Designing an antibody Fv against a DUF4926 domain-containing protein

Target, a DUF4926 domain-containing protein from Caulobacteraceae (possibly a single domain of it): MLPPAELDGVTLLVDVPAAGLRAGDVGVIVAITRADNGRLRYTIEIDRPDEPGATADGQLIDLDAAEFGLD

Starting Fv, numbered sequentially along each chain: VH: QVQLKQSGPGLVAPSQSLSITCTVSGFSSTFYAVSWVRQPPGKGLEWLGVIVGKIYKNYNSALKSRLTISKDNSKSQVFLKMNSLQSEDTARYYCASSKSGRHKLFYWGQGTSVTVSA VL: DVLMTQSPLSLPVSLGDQASISCRSSQSLVYDPGYTLLEWYLQKPGQSPKLLIYKLSNRASGVPNRFSGSGSGTDFTLKISRVEAEDLGVYYCFQALELPRTFGGGTKLEIK

A model of the two together, with the target as the first chain:
Amino acid sequence: MLPPAELDGVTLLVDVPAAGLRAGDVGVIVAITRADNGRLRYTIEIDRPDEPGATADGQLIDLDAAEFGLD
Amino acid sequence: QVQLKQSGPGLVAPSQSLSITCTVSGFSSTFYAVSWVRQPPGKGLEWLGVIVGKIYKNYNSALKSRLTISKDNSKSQVFLKMNSLQSEDTARYYCASSKSGRHKLFYWGQGTSVTVSA
Amino acid sequence: DVLMTQSPLSLPVSLGDQASISCRSSQSLVYDPGYTLLEWYLQKPGQSPKLLIYKLSNRASGVPNRFSGSGSGTDFTLKISRVEAEDLGVYYCFQALELPRTFGGGTKLEIK
């Protein structure tokens, strides 16, 4: 199994109530960085349509690899 | 096929701002990375920053106070703005892009030559 | 930030020679076993840079097999087994592990 990479599609495996997100929500890995403790941090942009008249951009959240599945 | 076409001014006065546009075609979605790289005359490549997807950005640490990268998905355009230009900012400026894998610099624009002089 | 150091700055060769270009990073570029995030770019005179090698040793599409990349987590080598005229230019290593991304200083491959 290949490790997660930037621009991979993902599906959340957990709820993130503080962000209003639930397991099953979809997004894209937009950054992978190393935290101070050496662990990888995955920044996910939640996939939202970029349509005329849309009132909200997407949102960014940080997750561990165990908190999402690769699509 | 993916193409990146650049536009912007070639001569800029000191202390003024640079704006360069990278027009992107050939991607099927808005989730792609566009990076900016510059090269002073006779010198090496310097990574400036990236915009990924619709909102995520990261910048060169030494330049981040002067840089803004933005994206207009309706026009398939990515913009580089740099403020407070000095002679050291004279360089050829490139955009480069990837749809996959760690923001590889696979597709390159033709470059925009920028000279900062009085 | 990850510092990338290349040597030599200039590498004069004869056509048909083997060439070796070195690059060193200030920290490990190993992302995962089998995934070392070191890339090589070639800029030919008057052209935009072009990706040659990614993930340490994988050749980009259209890159001849005379180009090979190798290395450890911090010490990297690009080899060209038989230099051809189209190989002349400046080679840059590039780390793709951390943000901000960083280039090495470049190595100019030129004819003796």

All structures and binding effects described here are predicted by computer, not measured in a laboratory.

1. Q: What happens on mutating heavy-chain Phe31 to Gln, heavy-chain Gly53 to Asp and light-chain Arg101 to Lys? A: The variant greatly underperforms the starting design, our first incumbent, in silico. Originally, Phe31 rests against target Val28, Glu45 and Asp47, Gly53 grazes target Glu45, and Arg101 forms a salt bridge with target Glu6. The variant cannot be placed reliably. Lost aromatic packing or repulsion between acids could be responsible, but the mutations are not separated.

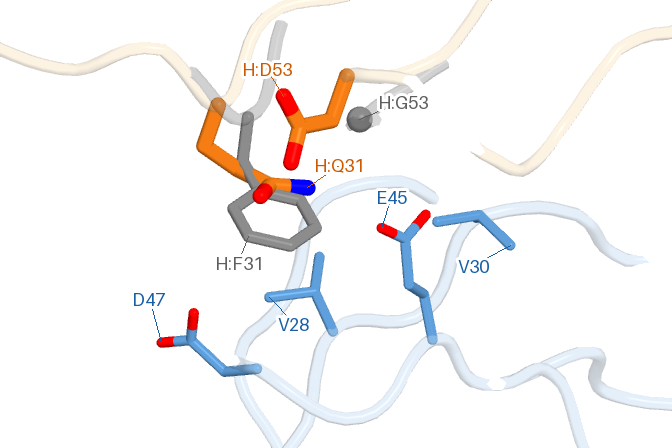
Heavy-chain Phe31 to Gln and Gly53 to Asp are overlaid on the earlier pose, with old side chains gray, new ones orange, and target Val28, Val30, Glu45 and Asp47 blue. Dashes in these pictures mark polar contacts in a single prediction; only those that persist from model to model count as bonds in the text.

2. Q: How does heavy-chain Ser100 to Arg, in CDR-H3, fare? A: It is expected to hurt. Serine only brushes target Leu7, whereas arginine reaches target Val26 and pairs with Asp71. However, the pose shifts and heavy-chain Tyr56 loses target Ala31, Thr43 and Leu60, which may outweigh the gains.

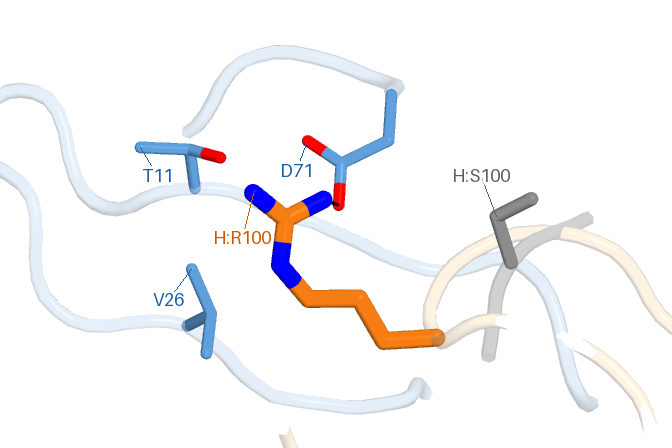
Heavy-chain Ser100 to Arg is shown in the new pose with target Thr11, Val26 and Asp71.

3. Q: What about light-chain Asp32 to Tyr, in CDR-L1? A: This variant underperforms in silico. Tyrosine keeps aspartate's contact with target Pro3, adds Leu2 and hydrogen-bonds to the Met1 backbone. Again the pose moves and heavy-chain Tyr56 loses the same packing, suggesting that a local gain is paid for elsewhere.

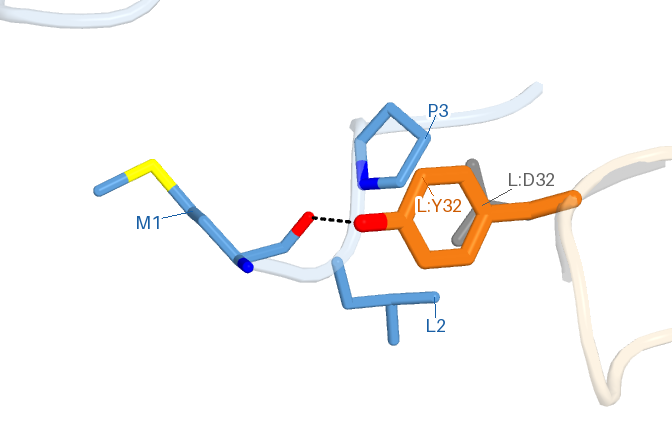
Light-chain Asp32 to Tyr appears in the new pose beside target Met1, Leu2 and Pro3.

4. Q: What comes of combining heavy-chain Arg102 to Gly, light-chain Tyr31 to Arg and light-chain Leu97 to Phe? A: The combination is expected to hurt badly. In the incumbent, Arg102 pairs with target Glu6, Tyr31 lies against target Pro3, Ile32 and Leu40, and Leu97 makes only glancing contact. No dependable pose emerges, possibly because the charge pair and aromatic packing are removed together.

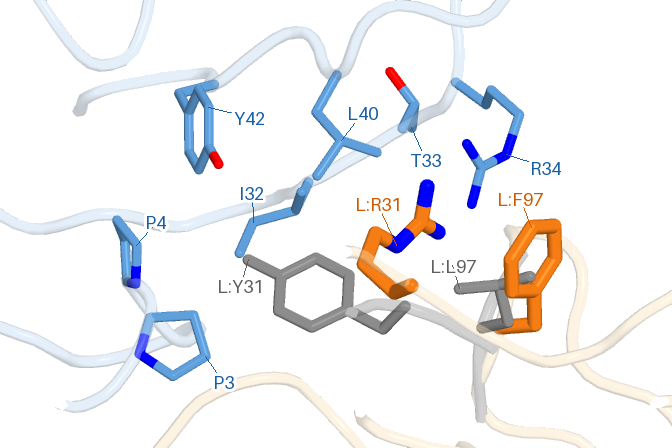
Light-chain Tyr31 to Arg and Leu97 to Phe are overlaid on the earlier pose near target Pro3, Ile32, Arg34 and Leu40.

5. Q: What does heavy-chain Tyr32 to Arg, in CDR-H1, do? A: It underperforms severely in silico. Tyrosine hardly reaches target Leu7, and the arginine variant has no trustworthy pose. So faint an original contact does not explain the loss.

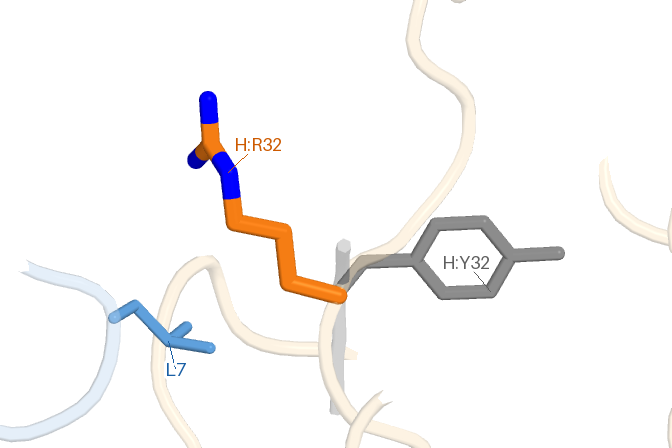
Heavy-chain Tyr32 to Arg is overlaid on the earlier pose near target Leu7.

6. Q: And light-chain Leu97 to Val, in CDR-L3? A: The mutation is expected to hurt. Leucine just skims target Ile32 and Arg34, and with the shorter valine the complex cannot be modelled confidently, leaving the cause unclear.

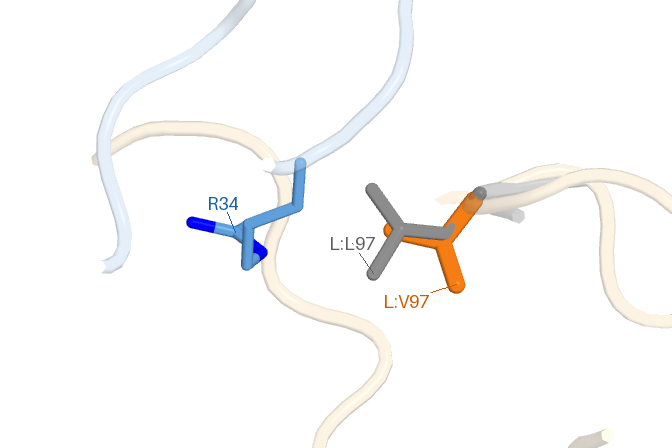
Light-chain Leu97 to Val is overlaid on the earlier pose beside target Arg34.

7. Q: How does heavy-chain Arg102 to Tyr, in CDR-H3, compare? A: In silico, it underperforms the incumbent. Arginine's salt bridge to target Glu6 and contact with Ile32 give way to ring packing against Leu7 and Val28. The pose shifts, and heavy-chain Tyr56 again loses contacts. The added nonpolar packing apparently cannot make up for these losses.

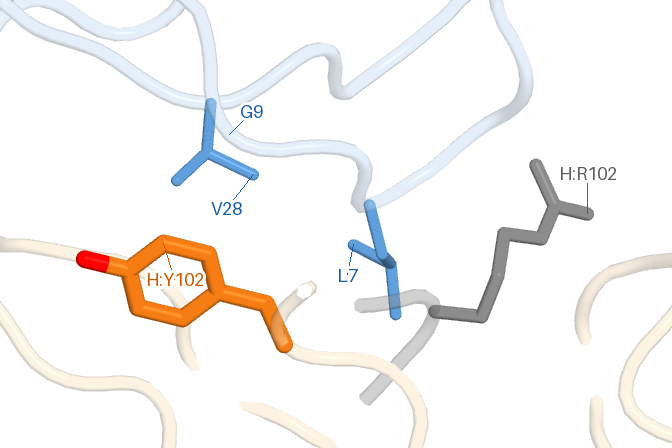
Heavy-chain Arg102 to Tyr is shown in the new pose with target Leu7, Gly9 and Val28.

8. Q: What if heavy-chain Ser29 to His, Tyr56 to Phe and Ser100 to Arg come together? A: The variant outperforms in silico and becomes the incumbent, carrying all three forward. Position 29 has no stable target contact before or after. In a shifted pose, Phe56 in CDR-H2 keeps target Val30, gives up Ala31, Thr43 and Leu60, and uses its backbone to hydrogen-bond to Glu45. Arg100 meets target Asp71, while light-chain Arg101 loses its salt bridge to target Glu6. Arg100 alone underperforms in variant 2, so context seems to matter, and no single mutation can take the credit.

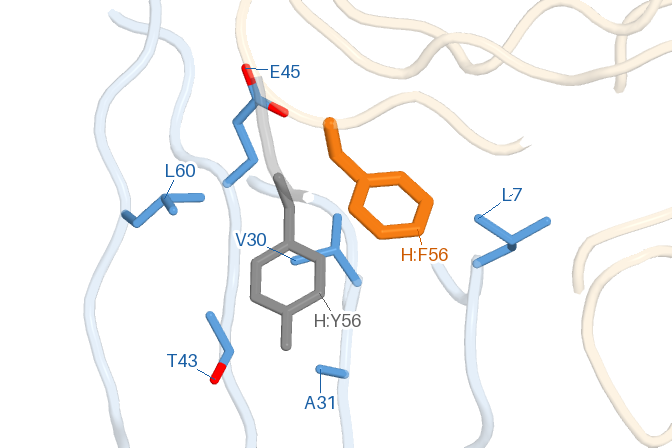
Heavy-chain Tyr56 to Phe is shown with target Val30, Ala31, Thr43, Glu45 and Leu60.

9. Q: What follows from heavy-chain Arg102 to Ser? A: It is expected to hurt considerably. In the incumbent's pose, arginine now forms a salt bridge with target Asp8 and hydrogen-bonds to the Leu2 and Pro3 backbone. Serine merely grazes target Leu7 and Asp8, and probably lacks the reach and charge to substitute.

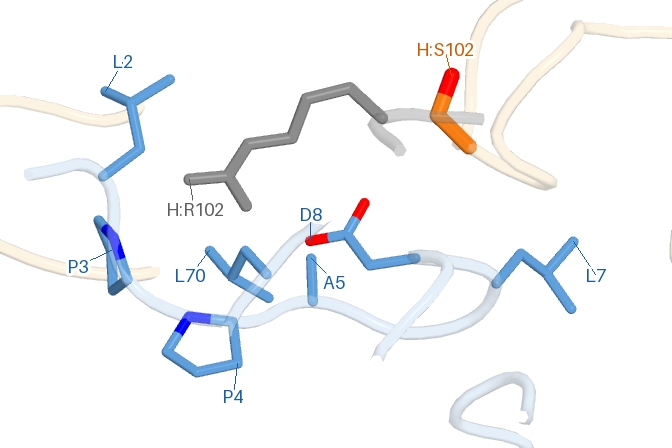
Heavy-chain Arg102 to Ser appears with target Leu2, Pro3, Leu7 and Asp8.

10. Q: How does heavy-chain Arg100 to Leu fare? A: It underperforms by a wide margin in silico. Arginine lies against target Asp71, while the leucine variant yields no reliable pose. A long, positive side chain plausibly suits this acidic neighbour better than a hydrocarbon does.

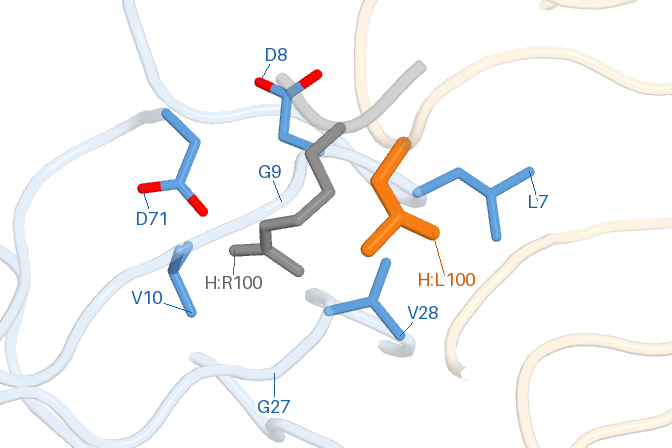
Heavy-chain Arg100 to Leu is shown near target Gly9, Val10, Val28 and Asp71.

11. Q: What is the effect of heavy-chain Gly101 to Tyr? A: This mutation is expected to hurt greatly. Glycine makes a backbone-to-backbone hydrogen bond with target Gly9, whereas tyrosine loses it and scarcely reaches Asp71. Neighbouring heavy-chain Arg102 and His103 also lose contacts, suggesting that the ring disrupts the close approach of CDR-H3.

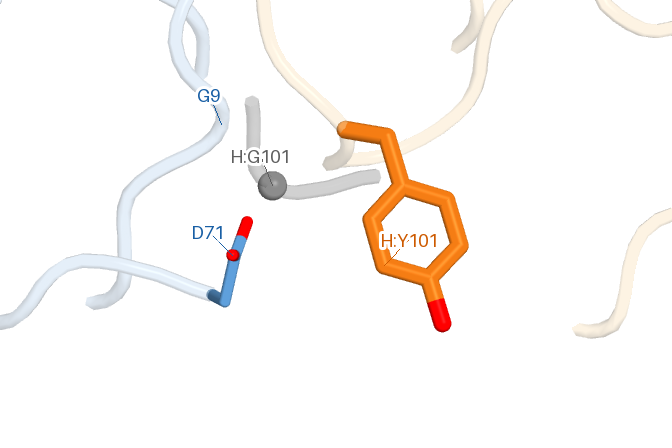
Heavy-chain Gly101 to Tyr appears beside target Gly9 and Asp71.

12. Q: What about heavy-chain Lys54 to Arg, in CDR-H2? A: The variant strongly underperforms in silico. Both residues hydrogen-bond through their backbone to target Glu45, but only lysine lies against target Asp57 and forms a salt bridge with it. The charge is unchanged, so side-chain geometry probably matters.

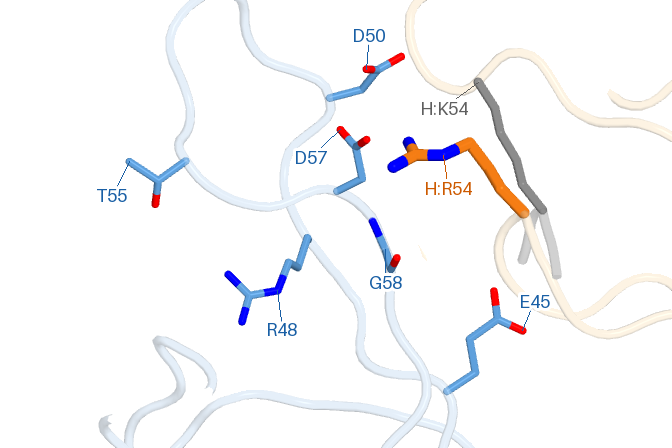
Heavy-chain Lys54 to Arg is shown with target Glu45, Arg48, Asp50 and Asp57.

13. Q: How does heavy-chain Arg102 to Met compare? A: It is expected to hurt substantially. Methionine only brushes target Leu7, losing arginine's salt bridge to Asp8 and its hydrogen bonds to the target backbone. Alongside the serine and tyrosine results, this suggests that size cannot replace arginine's charged tip.

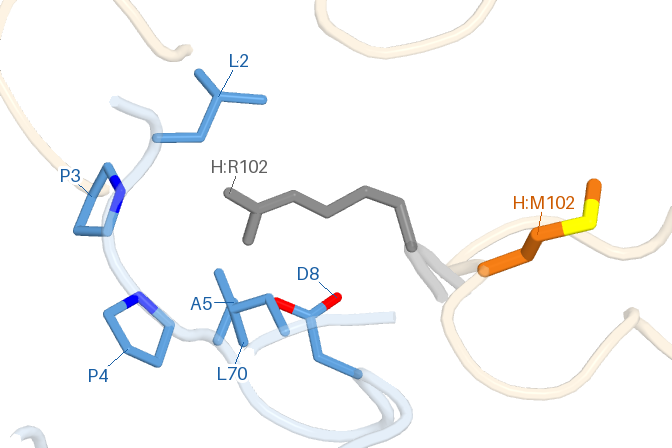
Heavy-chain Arg102 to Met appears near target Leu2, Pro3 and Asp8.

14. Q: What does heavy-chain Tyr32 to His do? A: It outperforms the incumbent in silico and is kept. Neither residue touches the target consistently. Elsewhere, heavy-chain His103 gains a backbone-to-backbone hydrogen bond with target Leu7, while heavy-chain Arg102 loses its bonds to the target's Leu2 and Pro3 backbone. The benefit may be indirect, through loop positioning. Given arginine's result here in variant 5, simply removing tyrosine is unlikely to suffice.

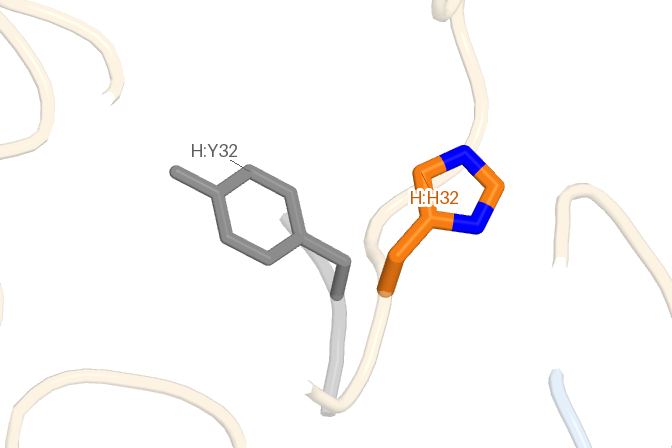
Heavy-chain Tyr32 to His is shown with no target residue close enough to draw.

15. Q: And light-chain Leu99 to Met, in CDR-L3? A: It underperforms in silico. Leucine skims target Glu6 and Leu7, while methionine settles against Leu7, and light-chain Arg101 regains its salt bridge to target Glu6. However, heavy-chain His103 loses its backbone bond to target Leu7, which may matter more.

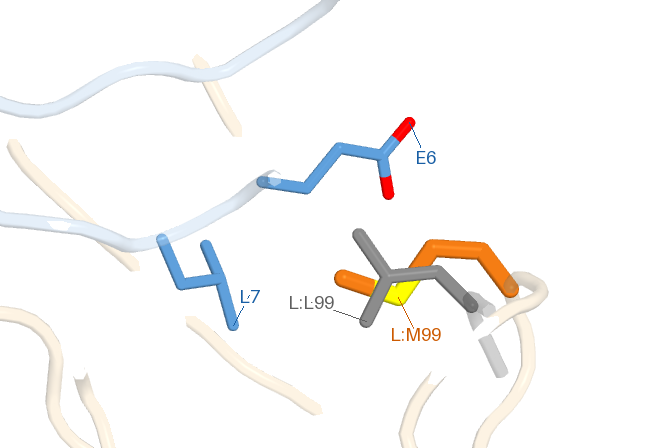
Light-chain Leu99 to Met appears beside target Glu6 and Leu7.

16. Q: What happens with light-chain Leu97 to Phe on its own? A: It roughly matches the incumbent in silico and is not kept. Neither side chain holds a lasting target contact in this pose, which fits a neutral result.

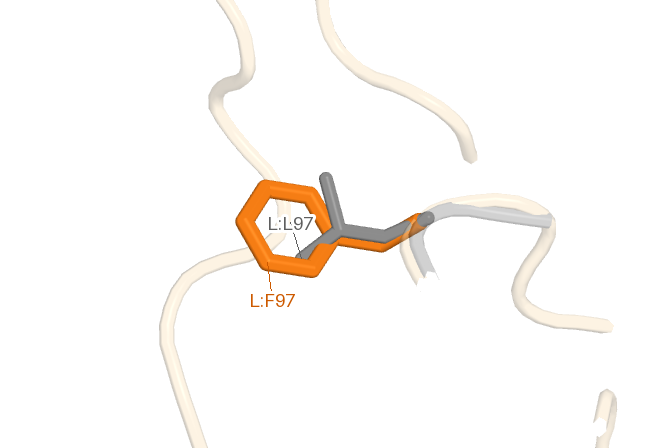
Light-chain Leu97 to Phe is shown with no target residue within drawing distance.

17. Q: How does light-chain Lys55 to Met, in CDR-L2, fare? A: It is expected to help, and the variant becomes the incumbent. Both side chains rest against target Leu2, so the contacts alone do not explain the gain. Uncharged methionine may be a better partner for that nonpolar residue.

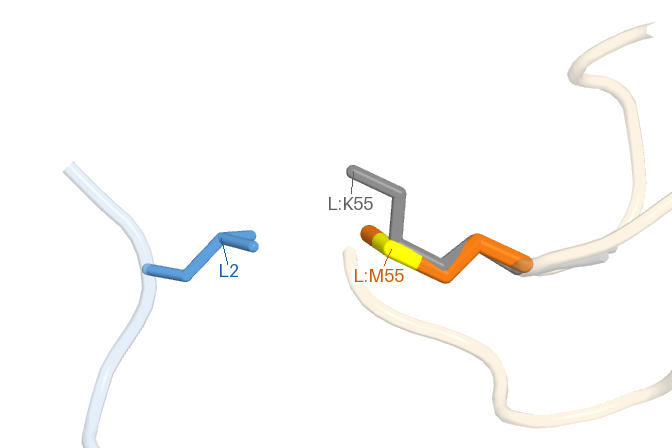
Light-chain Lys55 to Met appears next to target Leu2.

Variant 17 is the best overall and far outperforms the starting design in silico. It carries heavy-chain Ser29 to His, Tyr32 to His, Tyr56 to Phe and Ser100 to Arg, plus light-chain Lys55 to Met, and its interface is predicted with confidence.

Final design: VH: QVQLKQSGPGLVAPSQSLSITCTVSGFSHTFHAVSWVRQPPGKGLEWLGVIVGKIFKNYNSALKSRLTISKDNSKSQVFLKMNSLQSEDTARYYCASSKRGRHKLFYWGQGTSVTVSA VL: DVLMTQSPLSLPVSLGDQASISCRSSQSLVYDPGYTLLEWYLQKPGQSPKLLIYMLSNRASGVPNRFSGSGSGTDFTLKISRVEAEDLGVYYCFQALELPRTFGGGTKLEIK

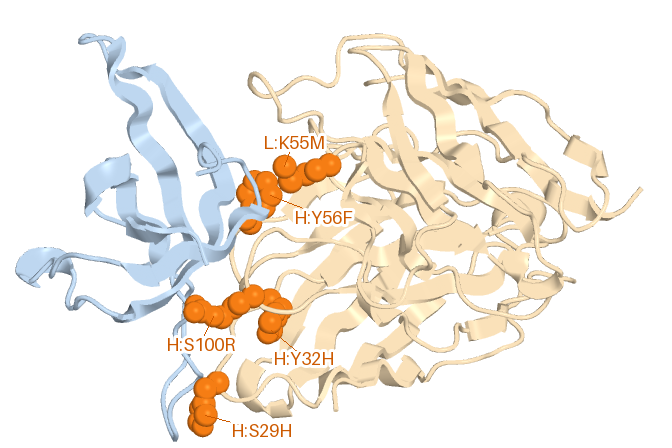
The whole final complex is shown with the target pale blue, the binder pale orange and side chains that differ from the start as orange spheres.

Against this target, the predictions favor positive side chains placed precisely beside its aspartates. In the final model, heavy-chain Lys54, Arg100 and Arg102 pair with target Asp50, Asp71 and Asp8, respectively. They also favor close backbone contact: heavy-chain residues 53 to 56 hydrogen-bond to target Glu45, while heavy-chain Gly101 and His103 bond to the backbone of target Gly9 and Leu7.

Around these polar contacts, the models favor aromatic and nonpolar packing. Heavy-chain Phe31, Val52, Ile55 and Phe56 cover the target surface around Val28, Val30 and Leu60, while light-chain Tyr31, Tyr35 and Met55 cover target Leu2 to Ala5. Histidine is preferred at heavy-chain position 32 despite having no steady contact.

The predictions argue against removing the charge at heavy-chain positions 100 or 102, putting a bulky residue at heavy-chain Gly101, or using arginine at heavy-chain positions 32 or 54. They also suggest weighing every new contact against whatever it displaces elsewhere in the interface.